The target is V-type ATP synthase subunit F from Nautiliaceae.

Target sequence: MKIVLLGNREECLGFSLCGIETVKVGNFEEDFLKVLKDKNTGLVIIADRYYETFKLKFSNYTKKNALPAIVFIPSFEKTYIQESIKGYLSNVLGIRL

Starting nanobody, numbered sequentially along the chain: QVQLVESGGGSVQAGGSLRLSCAASGTIDTIFAMGWFRQAPGKEREGVAALEEILGDTYYADSVKGRFTVSLDNAKNTVYLQMNSLKPEDTALYYCAATTTVEIPPLDPEDYSYWGQGTQVTVSA

Co-folded model of the target and the binder:
């Protein structure tokens, strides 16, 4: 089972340092649709700046399908650290790297 | 509101070809996918081919792969179904349909909200 993050440059850099596959979003509809077509993906982490587009176009699909699970995180506005991301994944989302 | 108008149906001998057209009008910017569906007498409506408009990917039922091609003419807002190597079992009423929500694959008639009135395709042995 694969975990994928969709985010901007800062989010992708941070999560990739924690060993998570990342997609730097250019066009959210296109990029997320490509991820949904990958049946190996079990969890998608999405920066919340993309929530409105997700809700409009994709929420019906994700409600009908058990996988992938979808989790929104606060978008990065400032510099982050790798330990903060690992802590968030472990303590809030229950994800072990 | 999306309106769909099919054309191009008819009768043909087995091995022949037909091209169906579906012109879309109304709120076409909301469309995620356009698809072709068919219903033979005594059977349920089934997905044949579809094109989704985000990535441009096409989808086909196994029974028509390699014989049918769906395509889009953006300038005319028209989707085509090129049907080659037709078989008697392809005989059905063919419908164009559109959906505004993401579906993968977009071949389930229950996921479509807008429908044309249908065009008959008859393939003689």
């Amino acid at each position: 089972m694969k975990i994928v993050l969709l985010g901007n440059r800062e989010e992708c850099l941070g999560f990739s340092l924690c060993g998570i596959e990342t997609v730097k979003v250019g066009n959210f509809e296109e990029d997320f649709l490509k991820v949904l077509k990958d049946k190996n993906t079990g969890l998608v982490i999405i920066a919340d700046r993309y929530y409105e587009t997700f809700k409009l176009k994709f929420s019906n699909y994700t409600k009908k399908n058990a996988l992938p699970a979808i989790v929104f995180i606060p978008s990065f506005e400032k510099t982050y650290i790798q330990e903060s991301i690992k802590g968030y994944l472990s303590n809030v989302l229950g994800i072990r790297l | 509101q999306v309106q769909l108008v099919e054309s191009g149906g008819g009768s043909v001998q087995a091995g022949g070809s037909l091209r169906l057209s579906c012109a879309a009008s109304g709120t076409i910017d909301t469309i995620f996918a356009m698809g072709w569906f068919r219903q033979a007498p005594g059977k349920e409506r089934e997905g044949v081919a579809a094109l989704e408009e985000i990535l441009g990917d096409t989808y086909y039922a196994d029974s028509v792969k390699g014989r049918f091609t769906v395509s889009l003419d953006n300038a005319k807002n028209t989707v085509y179904l090129q049907m080659n190597s037709l078989k008697p079992e392809d005989t059905a009423l063919y419908y164009c349909a559109a959906t505004t929500t993401v579906e993968i694959p977009p071949l389930d008639p229950e996921d479509y909200s807008y429908w044309g009135q249908g065009t008959q395709v008859t393939v003689s042995a």

All structures and binding effects described here were computed, and none has been tested by experiment.

The first step, Leu55Trp in the binder's CDR2, sharply reduced predicted binding. Leucine had packed against the target's helical residues Glu30, Leu33 and Lys34, whereas the tryptophan variant had no reliable docked position. The indole may have been too bulky for this surface.

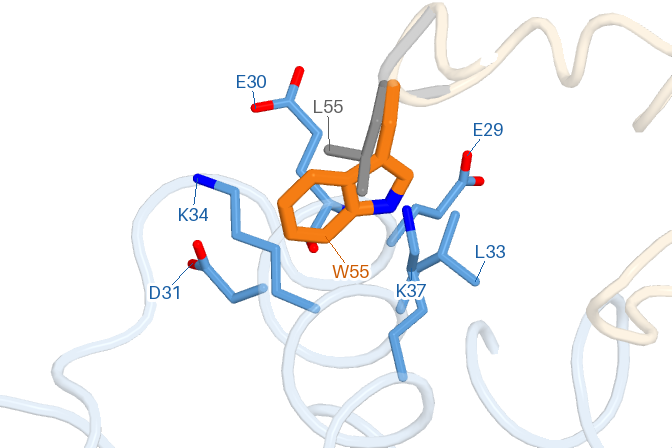
Leu55Trp overlaid on the earlier pose near target Glu30, Leu33 and Lys34, with the old side chain gray, the new one orange and target residues blue. Here and below, any dashes link polar atoms that lie close in one sampled model; the text counts only contacts that most of the models share.

Ile54Lys + Tyr59Trp, both in CDR2, left predicted binding essentially unchanged. Ile54 had rested on target Glu29, Glu30 and Leu33. Lysine lost the Glu30 contact but formed a salt bridge with Glu29, while Trp59 only grazed target Lys37, to which tyrosine had hydrogen-bonded. Elsewhere, binder Glu52 and Leu55 engaged Lys37, binder Thr30 gained a backbone hydrogen bond with target Lys57, and binder Ile104 left target Leu36. Gains and losses may have balanced, and the starting design was kept.

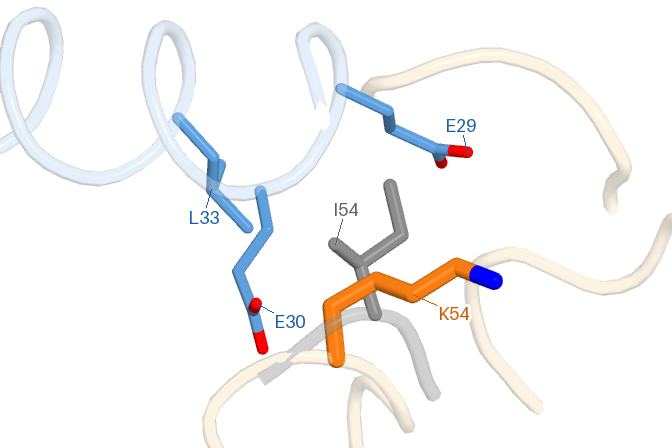
Ile54Lys beside target Glu29, Glu30 and Leu33.

With Val102Ile in CDR3, predicted affinity decreased. Isoleucine still packed on target Lys57 and Phe58, but valine's backbone-to-backbone hydrogen bond with Lys57 disappeared, as did the contact of binder Ile104 with target Tyr61. The extra carbon probably nudged the loop out of place.

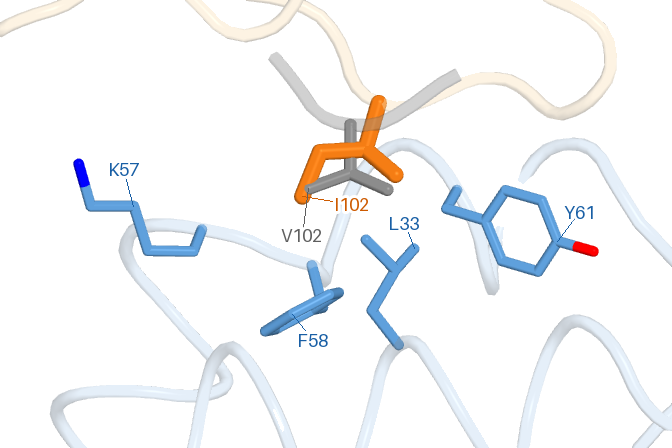
Val102Ile beside target Lys57, Phe58 and Tyr61.

Ile54Trp + Tyr59Glu caused a large drop in predicted affinity. No dependable complex emerged to compare with the old packing around target Leu33 and the hydrogen bond to Lys37. Glutamate might seem a natural partner for that lysine, but its effect could not be separated from the tryptophan's.

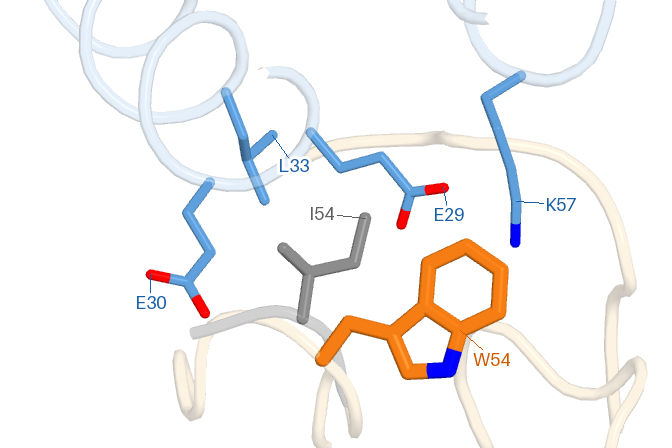
Ile54Trp overlaid on the earlier pose near target Glu29, Glu30 and Leu33.

Predicted binding was also greatly reduced by Ile54Tyr + Ile104Asp, which left the docking uncertain. In CDR3, Ile104 had lain against target Leu33, Leu36, Lys37 and Tyr61. Placing a charge on this largely hydrophobic patch was plausibly costly, although position 54 changed at the same time.

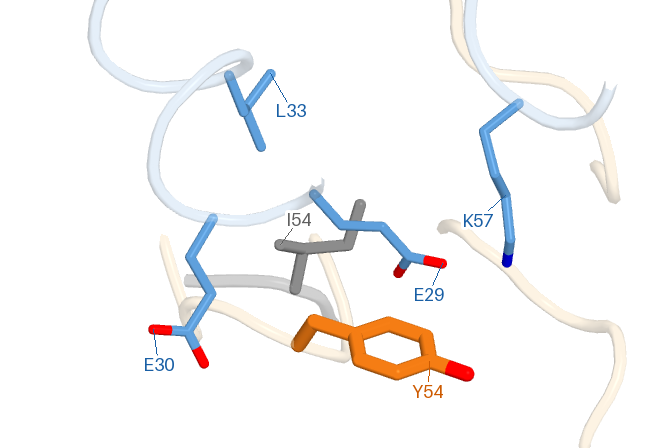
Ile54Tyr overlaid on the earlier pose near target Glu29, Glu30 and Leu33.

The next step, Leu55Ile + Ile104Gly, lowered predicted affinity steeply and gave no credible binding arrangement. Glycine removed the side chain covering the same hydrophobic patch, while isoleucine moved a branch closer to the backbone opposite target Leu33 and Lys34. Either could have spoiled the fit.

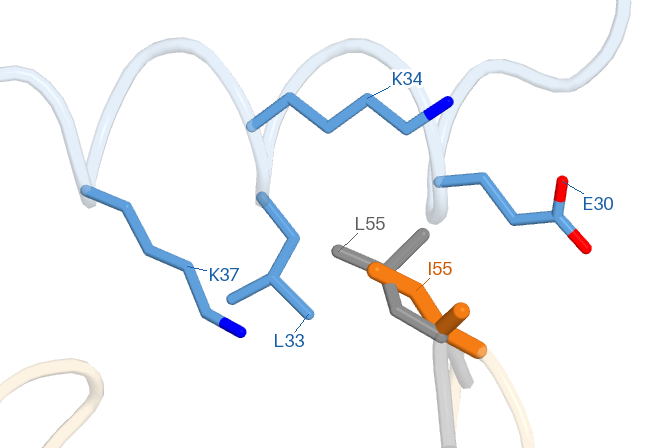
Leu55Ile beside target Glu30, Leu33 and Lys34.

For Leu55Ala + Tyr59Val, predicted binding was much reduced, and the nanobody could not be placed reliably. Alanine offered little of leucine's packing surface, and valine had no hydroxyl to bond with target Lys37, so both changes may have stripped away useful contacts.

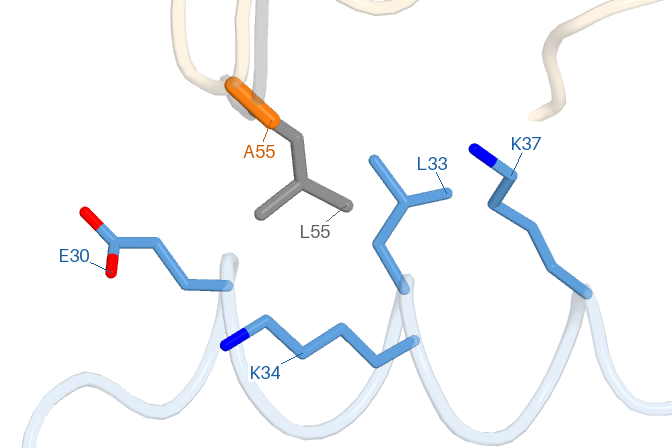
Leu55Ala overlaid on the earlier pose near target Leu33, Lys34 and Lys37.

Asp57Arg, in CDR2, produced a large decrease in predicted affinity. The binder's aspartate had formed a salt bridge with target Lys37, and the variant lacked a convincing pose. Reversing the charge presumably turned attraction into repulsion.

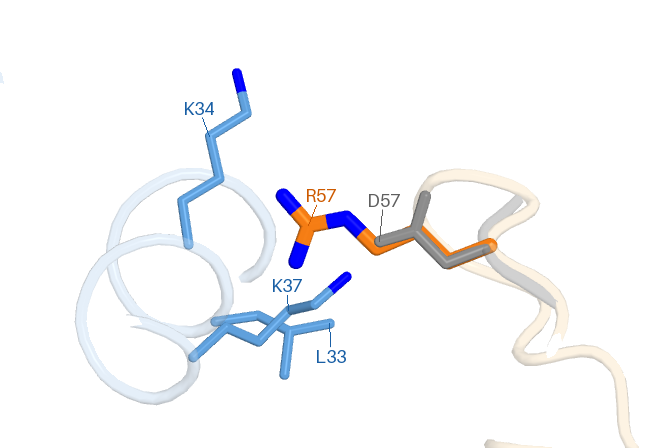
Asp57Arg overlaid on the earlier pose near target Lys34 and Lys37.

Ile54Val improved predicted binding and became the best design so far. The smaller side chain kept the packing on target Glu29, Glu30 and Leu33. Binder Glu52 gained a salt bridge with target Lys37, and binder Leu55 packed on that lysine as Ile104 withdrew from it. Binder Thr30, in CDR1, gained a backbone hydrogen bond with target Lys57. The loops may have settled more favorably, but these same contacts had appeared in the second step without a net benefit, so they were not a full explanation.

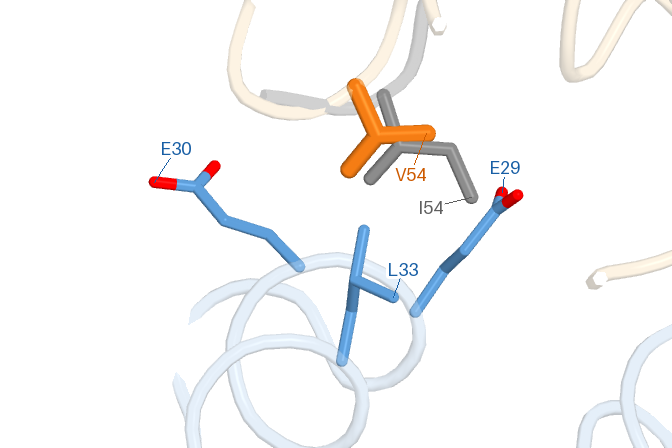
Ile54Val beside target Glu29, Glu30 and Leu33.

Predicted affinity increased with Glu52Asp + Val54Tyr, and both changes were carried forward in the new best design so far. The shorter acid retained the salt bridge with target Lys37, and tyrosine packed on Glu29, Glu30 and Leu33 as valine had. A broader ring surface or a less flexible salt bridge could have helped, but neither change was tried alone. Tyrosine's acceptance here suggested that Ile104Asp had been the main problem in their earlier pairing.

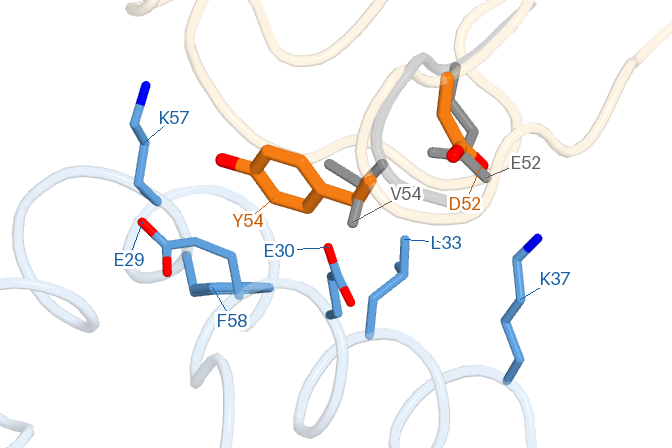
Val54Tyr + Glu52Asp beside target Glu29, Glu30, Leu33 and Lys37.

Thr100Gln, in CDR3, greatly reduced predicted binding relative to this design. Threonine had made a backbone hydrogen bond with target Lys57, which glutamine scarcely reached. New packing between binder Tyr54 and target Phe58 did not compensate. The compact, branched threonine may have held the loop in the shape that the bond required.

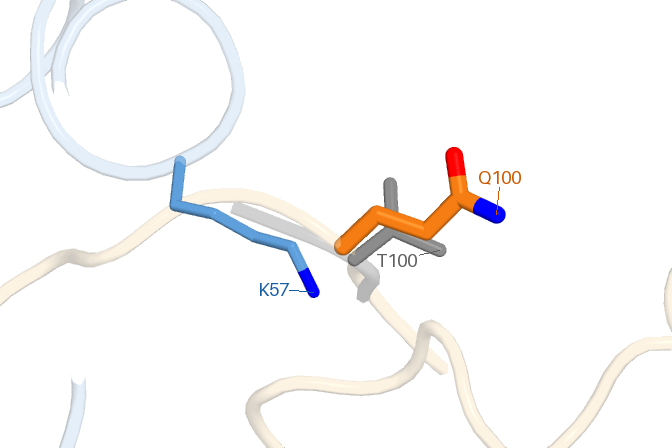
Thr100Gln beside target Lys57.

Tyr54Ile + Thr101Asp brought a steep fall in predicted affinity, with no trustworthy complex. In CDR3, Thr101 had only brushed target Leu56, Lys57 and Asn60. Since isoleucine at 54 had been compatible with docking in the starting design, the aspartate was the likelier cause, perhaps by disturbing the loop, though it was not isolated.

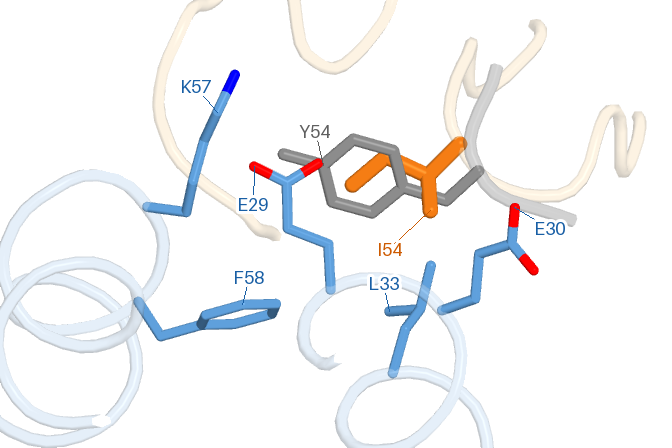
Tyr54Ile beside target Glu29, Glu30 and Leu33.

After Tyr59Lys + Thr100Phe, predicted binding was far weaker and the pose unresolved. Tyr59 had both packed on and hydrogen-bonded to target Lys37, so the change set like charges together. Phenylalanine also added bulk where threonine had bonded with target Lys57. Both were plausible liabilities.

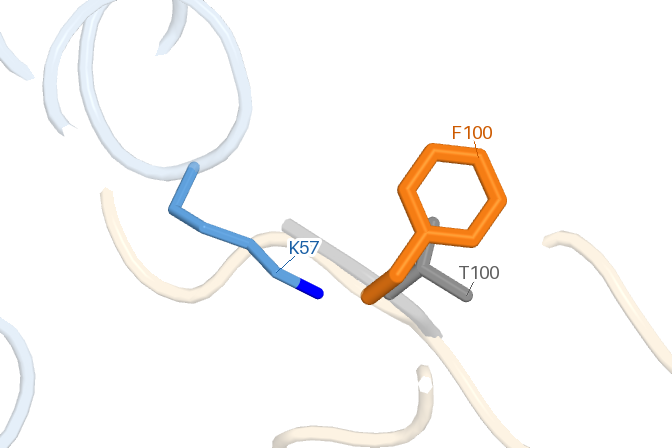
Thr100Phe overlaid on the earlier pose near target Lys57.

Asp57Asn decreased predicted affinity sharply, leaving no well-defined complex. Asparagine is close to aspartate in size but cannot form a salt bridge with target Lys37. Together with the arginine result, this suggested that the negative charge itself mattered at binder position 57.

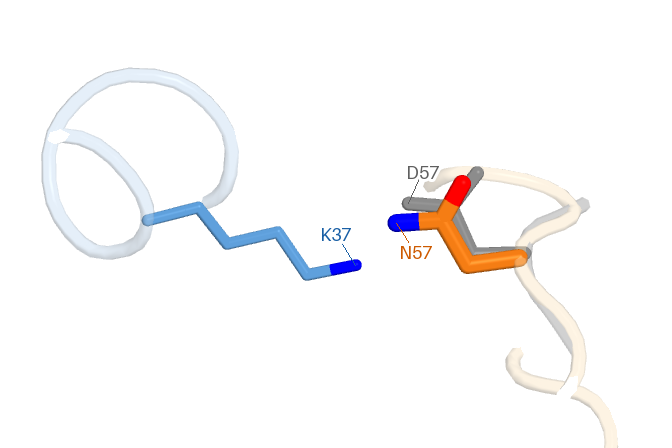
Asp57Asn overlaid on the earlier pose near target Lys37.

Leu55Gln + Thr100Tyr left predicted binding much reduced and the binder's placement doubtful. A polar amide replaced the leucine lying on target Leu33, and a large ring replaced the threonine at target Lys57. Their effects were inseparable, but both positions had already proved sensitive to single changes.

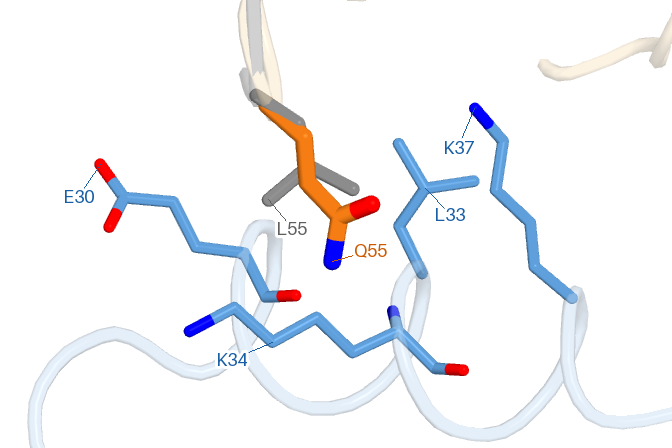
Leu55Gln overlaid on the earlier pose near target Glu30, Leu33 and Lys34.

Tyr54Gly led to a large loss of predicted affinity. Where tyrosine had packed on target Glu29, Glu30 and Leu33, glycine made only glancing contact with the latter two. The position apparently needed a side chain to cover the helix, and added backbone flexibility may also have hurt.

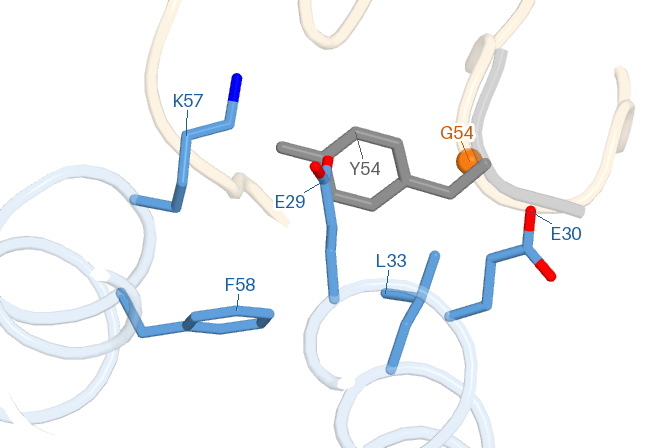
Tyr54Gly beside target Glu29, Glu30 and Leu33.

With Thr30Ser + Tyr59Met, predicted binding was strongly reduced and no reliable pose was found. Methionine could not reproduce tyrosine's hydroxyl bond to target Lys37. Serine might have preserved the backbone hydrogen bond with target Lys57, but the contribution of each change remained unknown.

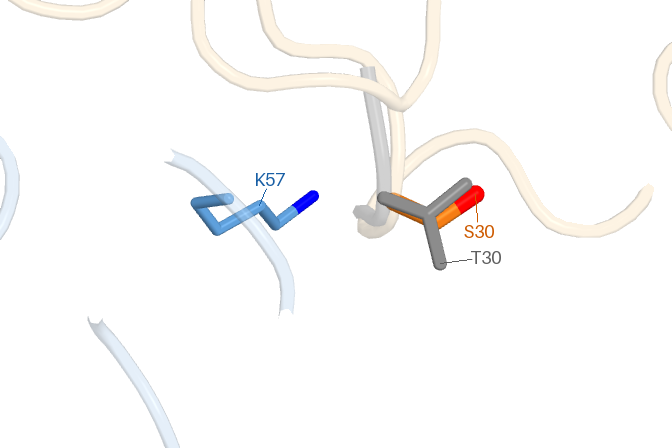
Thr30Ser overlaid on the earlier pose near target Lys57.

The best design overall therefore differed from the start by Glu52Asp + Ile54Tyr. Its predicted binding was greatly improved, and its interface was modeled with confidence.

Final sequence: QVQLVESGGGSVQAGGSLRLSCAASGTIDTIFAMGWFRQAPGKEREGVAALDEYLGDTYYADSVKGRFTVSLDNAKNTVYLQMNSLKPEDTALYYCAATTTVEIPPLDPEDYSYWGQGTQVTVSA

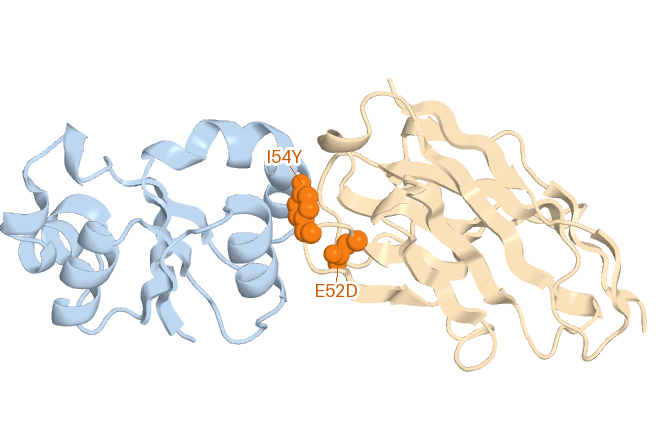
The final complex, with the target pale blue, the binder pale orange and the side chains that differ from the start shown as orange spheres.

The predictions favor a binder that covers the hydrophobic surface around target Leu33 and meets the neighboring lysines with acids and hydrogen bonds. Binder Phe32, Tyr54, Leu55 and Ile104 all packed on Leu33, with Ile104 also reaching target Lys37 and Tyr61. Position 54 accepted several side chains with substantial packing surface, doing best as tyrosine alongside Asp52, and should not be cut to glycine. Leucine is favored at 55, where tryptophan fared badly, and isoleucine at 104, although replacements there were tried only in pairs.

Target Lys37 is best matched by binder Asp52, Asp57 and the hydroxyl-bearing Tyr59, and neutralizing or reversing the charge at 57 should be avoided. At target Lys57, the models favor preserving the backbone hydrogen bonds involving binder Thr30, Thr100 and Val102, with compact side chains at 100 and 102, since even modest enlargement reduced predicted binding. Binder Glu103 and Asp111 completed the interface through salt bridges with target Lys64, which suggests keeping them acidic, though neither was varied.